Researcher: What is the target, and where is the site?

Modeller: It is a response regulator from Chitinophagaceae, possibly just one domain of the protein. The site is a largely hydrophobic helical face and a neighbouring loop, and the binder is a nanobody. Every structure and outcome here is computed, and none is measured.

Researcher: Each chain is numbered sequentially, with no antibody scheme. The target sequence is: MNKILVVDDDLDILSLVKIMLTMNQFNVEAISRWEEIDTCMHHFKPDLVLLDVSLGDADGRDICKQMRRAEETADVPVILFSANAEMGKFINDCRAQAFIPKPFELSHLINTIKTYLN

The starting nanobody, our first incumbent, is: QVQLVETGGGLVQAGGSLRLSCAASGNIFSLEYMGWFRQAPGKQRELVAAINEEDGTIYADSVKGRFTISRDNTKGSVYLQMNSLKPEDTAVYYCAAILEGPSGATKMYWGRGTQVTVSS

Co-folded model of the target and the binder:
């Protein structure tokens, strides 16, 4: 069962994605605070991260860049999501694998995640 | 556009049972998932159980074998049968529904919550 970490400070999005991914046979950890990412990467060791761009005073694109520089997380696939569709232009700069605009459809989210899992 | 109303909460002794009900009103034809979350004081809201249109179910590990979720799609209602209750189950229980919005995007709705208190 693939492990998905979801990071978003919107609790409704976290709850929605938790149901949708769990119902589709993923093991899901959902956190609302970017400060918890490093601890969760260590303990949960996700196979993929779904990462909101706007995380209060942090930016998911910068977090993705930091993940690429750390040996333990450099190869973990990252999908960015954001209500700002212009953010999709920047996924190559931070070496994210894909971008999902909010609001999103269930099938699109699931299919995108499956594309980047082995 | 969708309103959710929970009933059935209350005070119960450990080992007892309660049945929560949630009625949806409004645009109920697009309800893809319904479920229950709970939030104890000082804790994050956590998923308890959810059910889809085909009666596929998921449960938190802490409630498996004790709680049963069921659904009446014709009424837009979801139920949570809670057996063998423990003090650790004490929380506000929230009904949730996920449905397709006007643009096809998925949207989540919440009820106001119902208190469940399990005394030792």
């Amino acid at each position: 069962m693939n492990k998905i970490l979801v990071v978003d400070d919107d609790l409704d999005i976290l709850s929605l994605v938790k149901i949708m991914l769990t119902m589709n046979q993923f093991n899901v950890e959902a956190i609302s605070r970017w400060e918890e990412i490093d601890t969760c990467m260590h303990h949960f060791k996700p196979d993929l991260v779904l990462l909101d761009v706007s995380l209060g005073d942090a930016d998911g694109r910068d977090i993705c860049k930091q993940m690429r520089r750390a040996e333990e997380t450099a190869d973990v696939p990252v999908i960015l999501f954001s209500a700002n569709a212009e953010m999709g232009k920047f996924i190559n700069d931070c070496r994210a694998q894909a971008f999902i605009p909010k609001p999103f459809e269930l099938s699109h989210l699931i299919n995108t995640i499956k594309t980047y899992l082995n | 556009q969708v309103q959710l109303v929970e009933t059935g909460g209350g005070l119960v002794q450990a080992g007892g049972s309660l049945r929560l009900s949630c009625a949806a009103s409004g645009n109920i034809f697009s309800l893809e998932y319904m479920g229950w979350f709970r939030q104890a004081p000082g804790k994050q809201r956590e998923l308890v159980a959810a059910i889809n249109e085909e009666d596929g179910t998921i449960y938190a590990d802490s409630v498996k074998g004790r709680f049963t979720i069921s659904r009446d799609n014709t009424k837009g209602s979801v139920y949570l049968q809670m057996n063998s209750l423990k003090p650790e189950d004490t929380a506000v229980y929230y009904c949730a529904a996920i449905l397709e919005g006007p643009s096809g995007a998925t949207k989540m709705y919440w009820g106001r919550g119902t208190q469940v208190t399990v005394s030792s």

The first variant has leucine in place of Ile58 and threonine in place of Ile98. In CDR2, Ile58 touches target Thr22 and Met23; in CDR3, Ile98 touches target Leu16 and Ile19. What happens?

Modeller: Predicted affinity decreases. Leu58 keeps the old contacts, but Thr98 loses target Ile19. Elsewhere, binder Gln44 gains a hydrogen bond to target Ser32 and binder Asn52 meets target Met23, while binder Tyr33 leaves target Leu106. Polar threonine may suit the hydrophobic helix poorly, though neither substitution is isolated.

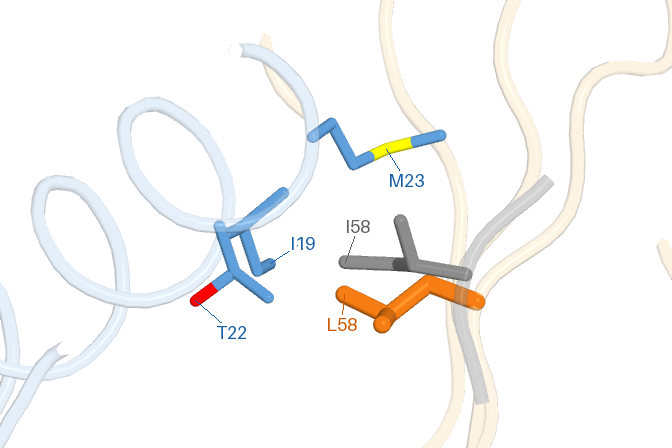
Leucine in place of Ile58 near target Ile19, Thr22 and Met23, with the old side chain gray, the new one orange and target residues blue. Each close-up shows one of several predicted models, with close polar atoms joined by dashes; the text counts only contacts that most of the models share.

Researcher: What about phenylalanine in place of Met108, a CDR3 residue lying against target Ser15 and Leu16?

Modeller: This is expected to be a weaker binder. The ring keeps both contacts and adds target Asp12, and binder Thr106 reaches target Leu106. Those gains don't explain the decline; perhaps a rigid ring fits less comfortably than flexible methionine.

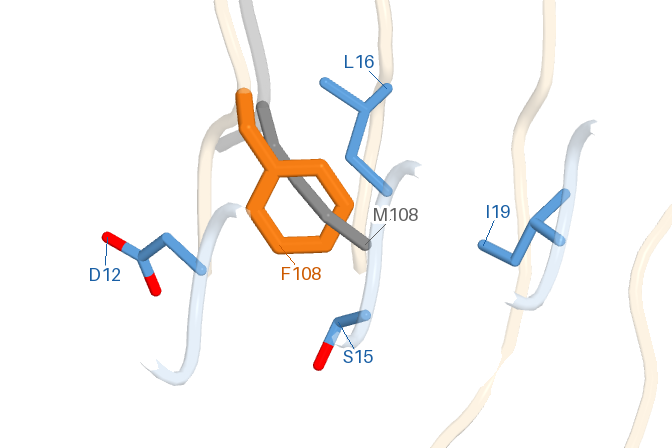
Phenylalanine in place of Met108, with target Asp12, Ser15, Leu16 and Ile19.

Researcher: Next, in CDR2, come threonine in place of Ala50, which touches target Ile19, and serine in place of Asn52, which grazes target Met23.

Modeller: The modelled interface deteriorates sharply, and no reliable arrangement of the complex emerges. Threonine's branched, polar side chain might sit badly beside target Ile19, but either substitution could be responsible.

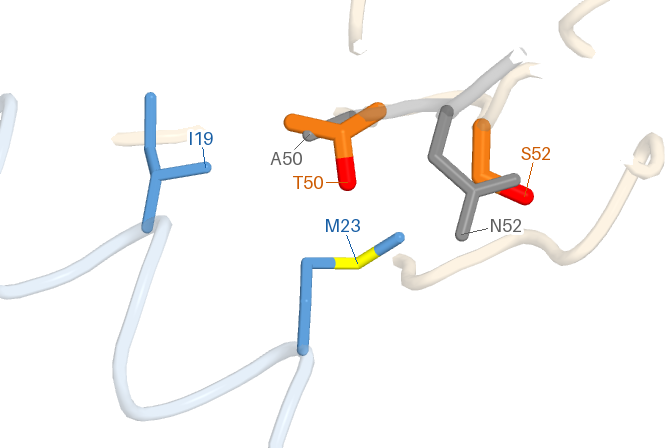
Threonine in place of Ala50 and serine in place of Asn52, with target Ile19 and Met23.

Researcher: Take proline in place of Ile58 and tyrosine in place of Ile98. Those isoleucines cover target Thr22 and Met23, and Leu16 and Ile19, respectively.

Modeller: Predicted affinity falls steeply, with the binder's placement left uncertain. Proline could distort the backbone, or tyrosine could crowd the target helix.

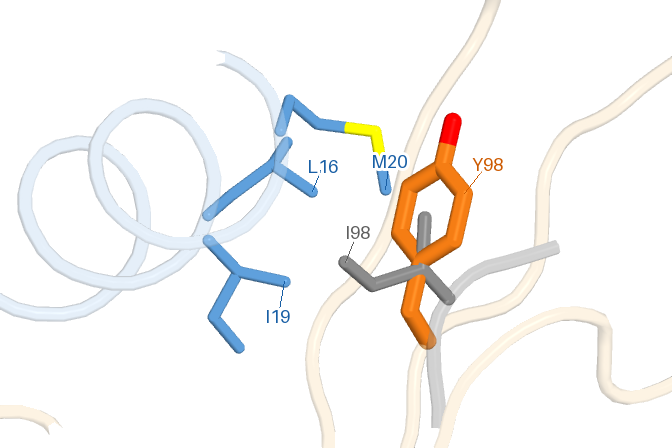
Tyrosine in place of Ile98, with target Leu16, Ile19 and Met20.

Researcher: Suppose we have histidine in place of Asn52 and arginine in place of CDR3's Lys107. The originals only brush target Met23 and Leu16, respectively.

Modeller: Predicted affinity is essentially unchanged, so the incumbent stays. Both new residues remain marginal contacts, and keeping one polar and the other positive probably disturbs little.

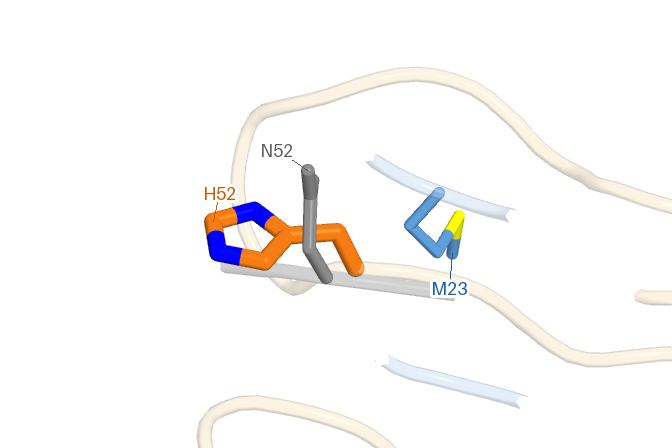
Histidine in place of Asn52, with target Met23.

Researcher: How about phenylalanine in place of Ala50, against target Ile19, with aspartate in place of Asn52, at the edge of target Met23?

Modeller: The modelled interface holds about level. Phe50 touches target Ile19 and Asp52 settles against target Met23, while binder Tyr33 loses target Ile19. There seems to be room for a ring, though it may merely take over the tyrosine's contact.

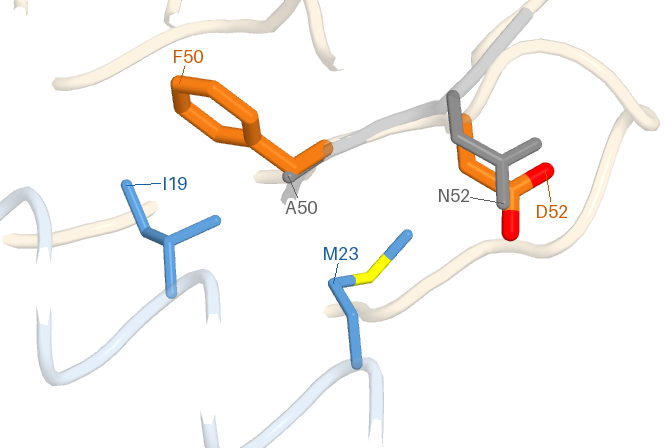
Phenylalanine in place of Ala50 and aspartate in place of Asn52, with target Ile19 and Met23.

Researcher: Now consider valine in place of Thr106. This CDR3 threonine touches target Leu16, and its backbone hydrogen-bonds to the backbone of target Phe104.

Modeller: The variant is expected to be a stronger binder and becomes the incumbent. Val106 keeps both interactions and also rests against target Phe104. Valine has threonine's shape with a methyl for the hydroxyl, which probably suits these hydrophobic neighbours better.

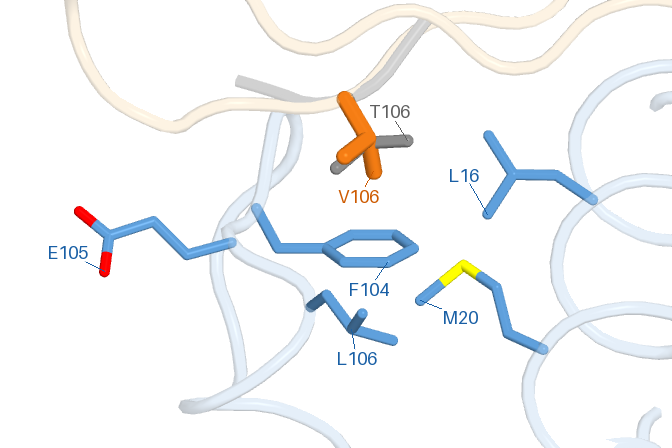
Valine in place of Thr106, with target Leu16, Met20, Phe104, Glu105 and Leu106.

Researcher: With Val106 carried forward, what of leucine in place of Ile58, beside target Thr22 and Met23, plus serine in place of Ile98, beside target Leu16 and Ile19?

Modeller: Predicted affinity drops a long way, and the complex has no dependable geometry. Leu58 kept its contacts when paired with threonine, so suspicion falls on small, polar serine leaving the helix uncovered, although the pairing prevents certainty.

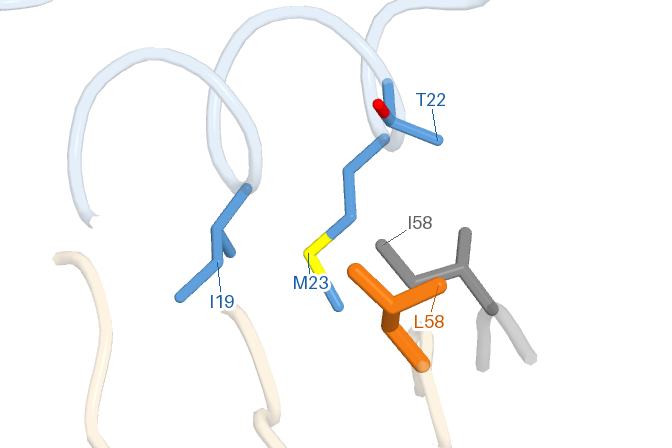
Leucine in place of Ile58, with target Ile19, Thr22 and Met23.

Researcher: And lysine alone in place of Ile58, over that same target Thr22 and Met23?

Modeller: It is expected to bind about as well as the incumbent. Lys58 retains both contacts, presumably through its hydrocarbon stem, and hydrogen-bonds to target Gln25. Binder Tyr33 gains a hydrogen bond to target Asn24, and binder Ala50 shifts from target Ile19 to Met23. Extra hydrogen bonds bring no evident net benefit.

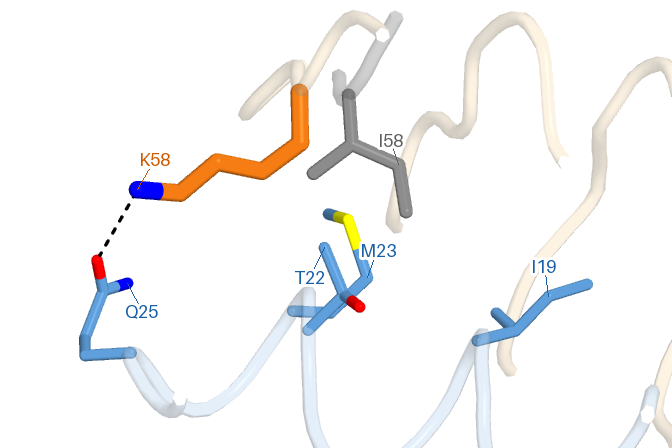
Lysine in place of Ile58, with target Ile19, Thr22, Met23 and Gln25.

Researcher: What follows from leucine in place of Ile51, a CDR2 residue that scarcely reaches target Met23?

Modeller: The modelled interface is much the same. Leu51 is equally peripheral, so exchanging these similar side chains probably makes little difference to the target.

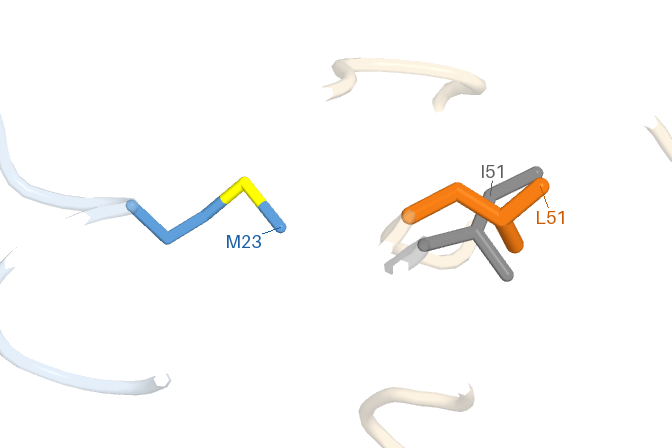
Leucine in place of Ile51, with target Met23.

Researcher: Its neighbour also just skims target Met23. What does isoleucine in place of Asn52 do?

Modeller: It is expected to be a much weaker binder. Yet Ile52 makes fuller contact with target Met23, and binder Ile98 gains target Met20, so the contacts offer no explanation. Possibly CDR2 needs a polar residue here to hold its shape.

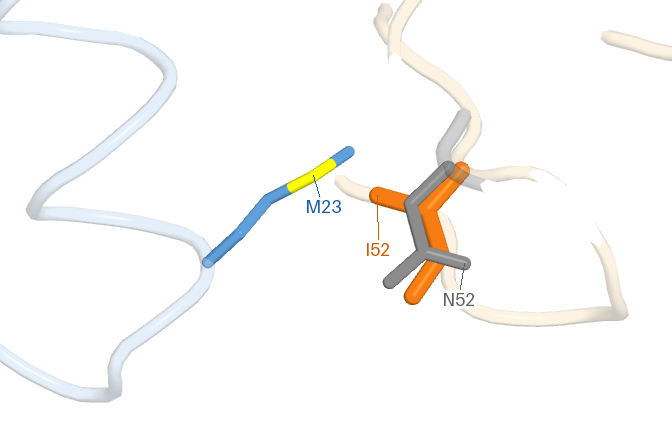
Isoleucine in place of Asn52, with target Met23.

Researcher: In CDR3, take leucine in place of Gly101, which has no persistent target contact, and threonine in place of Ala105, which touches target Pro103.

Modeller: Predicted affinity increases, and both substitutions join the incumbent. Thr105 contacts target Phe104 as well as Pro103, while Leu101 still has no lasting partner. Threonine may cover the target loop more fully, and leucine may restrict CDR3's flexibility; their contributions cannot be separated.

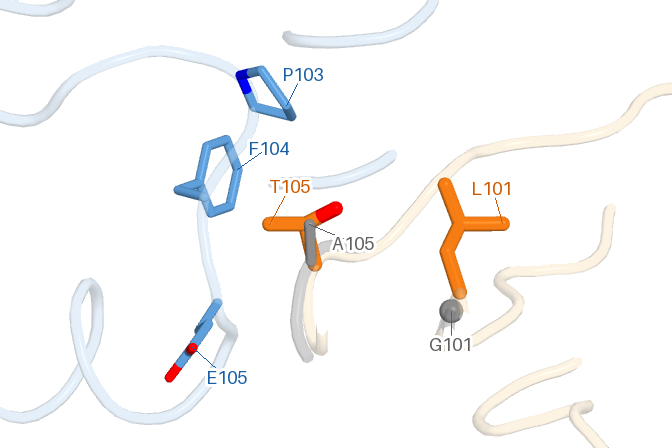
Threonine in place of Ala105 and leucine in place of Gly101, with target Pro103, Phe104 and Glu105.

Researcher: What about valine in place of Ala50, which rests on target Ile19?

Modeller: The modelled interface deteriorates. Val50 adds target Met23, but in the binder's framework Leu47 loses target Lys18 and Ile19, and Arg45 loses target Leu11. Since phenylalanine was tolerated in a pair and threonine was not, branching next to the backbone may matter more than size.

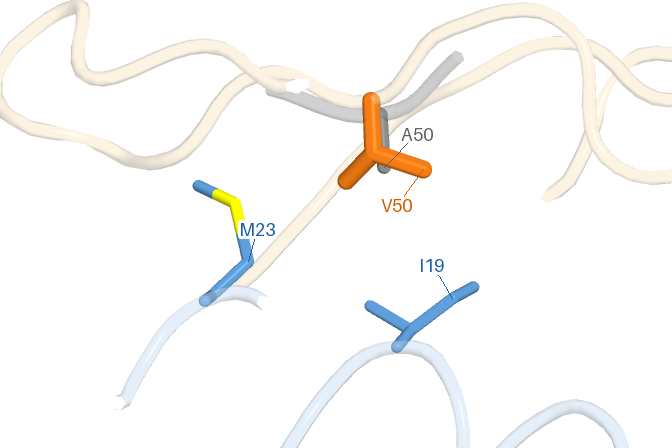
Valine in place of Ala50, with target Ile19 and Met23.

Researcher: Next are valine in place of Tyr33 and glutamine in place of Gly104. The CDR1 tyrosine touches target Ile19, Met23 and Leu106; the CDR3 glycine hardly meets target Glu105.

Modeller: Predicted affinity stays about where it was. Val33 touches target Met20 and Met23, Gln104 lies against target Glu105, and binder Ile58 gains target Ile19. However, binder Val106 loses target Met20 and binder Met108 loses target Asp12. The gains and losses plausibly cancel.

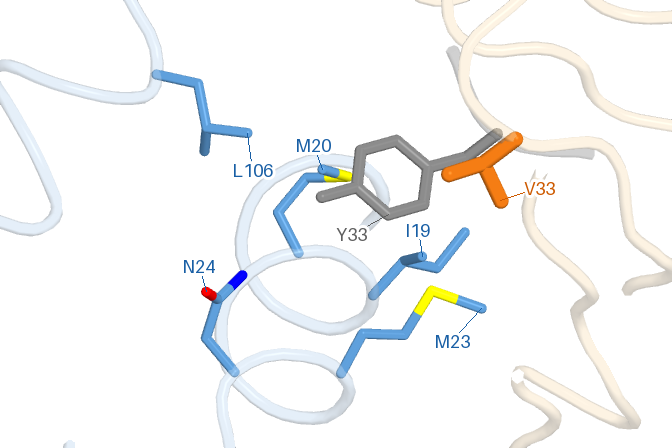
Valine in place of Tyr33, with target Ile19, Met20, Met23, Asn24 and Leu106.

Researcher: Consider leucine in place of Asn52 and glycine in place of Met108. In the incumbent, Asn52 contacts target Met23, and Met108 spans target Asp12, Ser15 and Leu16.

Modeller: This is expected to be a far weaker binder, with no trustworthy docking position. Glycine removes a side chain that covers the helix, and leucine may share isoleucine's difficulty at position 52. Either could account for it.

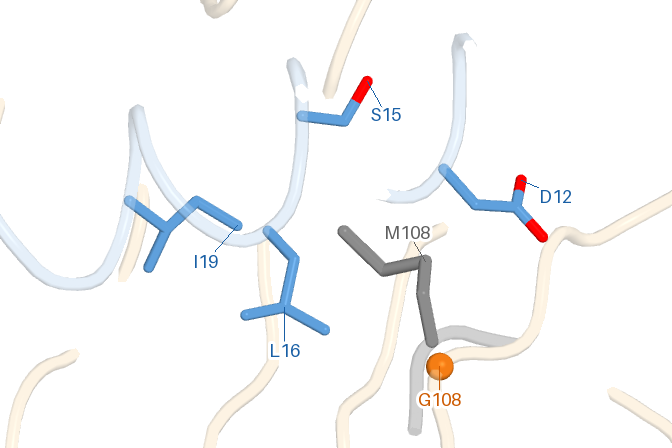
Glycine in place of Met108, with the variant laid onto the earlier design's pose near target Asp12, Ser15, Leu16 and Ile19.

Researcher: How does valine fare in place of Ile98, which now touches target Leu16, Ile19 and Met20?

Modeller: Predicted affinity hardly moves, and Ile98 stays. Val98 keeps only target Leu16; binder Tyr33 picks up target Met20, and binder Met108 loses target Asp12. Threonine also lost Ile19, in a variant that fared worse, so staying hydrophobic may matter more than that particular contact.

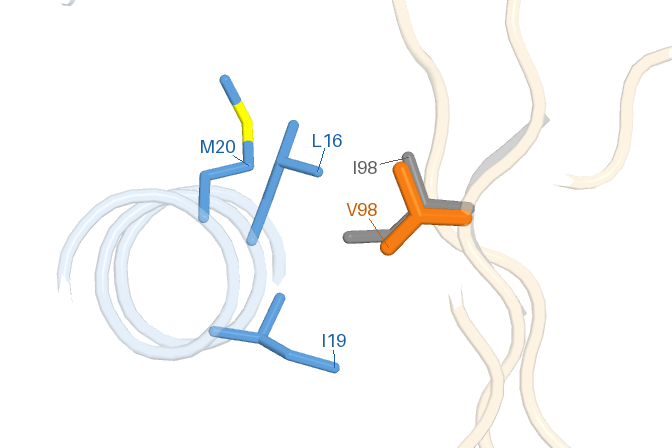
Valine in place of Ile98, with target Leu16, Ile19 and Met20.

Researcher: Then there is leucine in place of Glu32, a CDR1 residue without a stable target contact, and isoleucine in place of Met108, against target Asp12, Ser15 and Leu16.

Modeller: The modelled interface improves, making this the incumbent. Ile108 preserves methionine's contacts, Leu32 lightly brushes target Leu106, and binder Tyr33 gains target Met20. A less flexible aliphatic side chain on the helix may help, as may removing a charge near a hydrophobic patch, but the credit belongs to the pair.

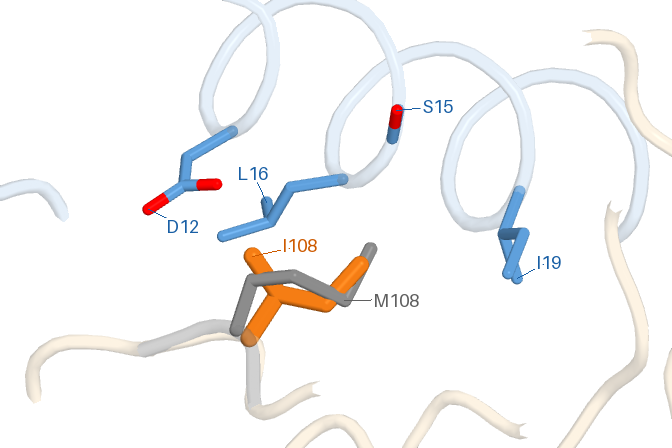
Isoleucine in place of Met108, with target Asp12, Ser15, Leu16 and Ile19.

Researcher: What about lysine in place of Ile98, against target Leu16 and Ile19, with glutamate in place of Gly104, which grazes target Glu105?

Modeller: Predicted affinity decreases greatly, and no convincing complex forms. Lysine would bring a charge into hydrophobic surroundings, while glutamate could repel target Glu105. Both are plausible causes.

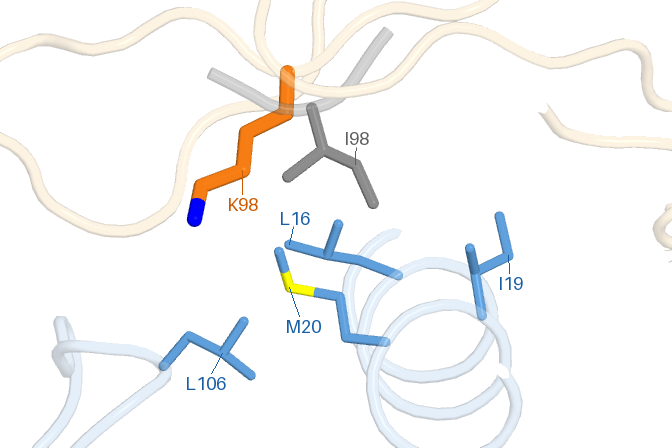
Lysine in place of Ile98, with target Leu16, Ile19, Met20 and Leu106.

Researcher: Take asparagine in place of Thr105, which touches target Pro103 and Phe104, and alanine in place of Ile108, which touches target Asp12, Ser15 and Leu16.

Modeller: The modelled interface deteriorates severely. Asn105 keeps its contacts, but Ala108 reaches only target Leu16, and binder Arg45 loses target Leu11. Reduced coverage of the helix is the likelier cause, though asparagine may contribute.

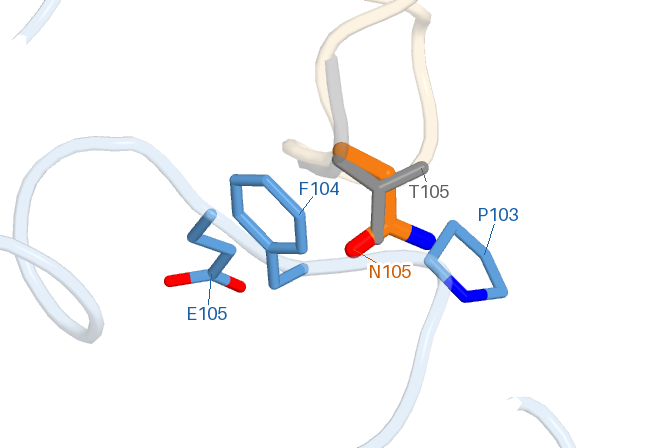
Asparagine in place of Thr105, with target Pro103, Phe104 and Glu105.

Researcher: Which design is best overall?

Modeller: The one carrying Leu32, Leu101, Thr105, Val106 and Ile108. It is expected to be a much stronger binder than the start, and its interface is predicted with confidence. Its sequence is: QVQLVETGGGLVQAGGSLRLSCAASGNIFSLLYMGWFRQAPGKQRELVAAINEEDGTIYADSVKGRFTISRDNTKGSVYLQMNSLKPEDTAVYYCAAILELPSGTVKIYWGRGTQVTVSS

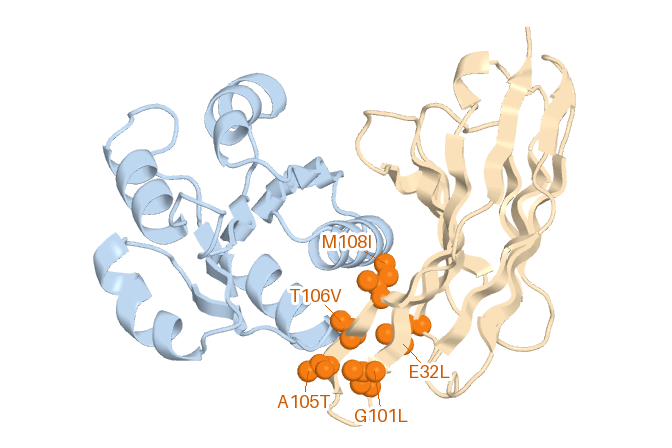
The whole final complex, with the target pale blue, the binder pale orange and side chains that differ from the start as orange spheres.

Researcher: So what does this target want from a binder?

Modeller: The predictions favor hydrophobic coverage of the target helix around Leu16, Ile19, Met20 and Met23, extended to the loop at Pro103 and Phe104. In the binder's CDR3, that means isoleucine or valine at 98, a medium aliphatic side chain at 108, and valine at 106 with its backbone hydrogen bond. Val106 is the only gain isolated by a single substitution; Thr105 is favored together with Leu101, and Ile108 with Leu32.

Binder Tyr33, Ala50 and Ile58 cover the helix around target Ile19 to Met23, with some latitude at 33 and 58. The framework contributes too: Phe37, Arg45 and Leu47 lie along the helix, and Trp110 hydrogen-bonds to target Asp12, though none of these is varied.

The predictions disfavor valine at binder position 50, isoleucine at 52, where polar residues seem safer, and phenylalanine at 108. Paired substitutions also argue against polar, charged or aromatic residues at 98 and very small ones at 108. Added contacts alone do not ensure higher predicted affinity.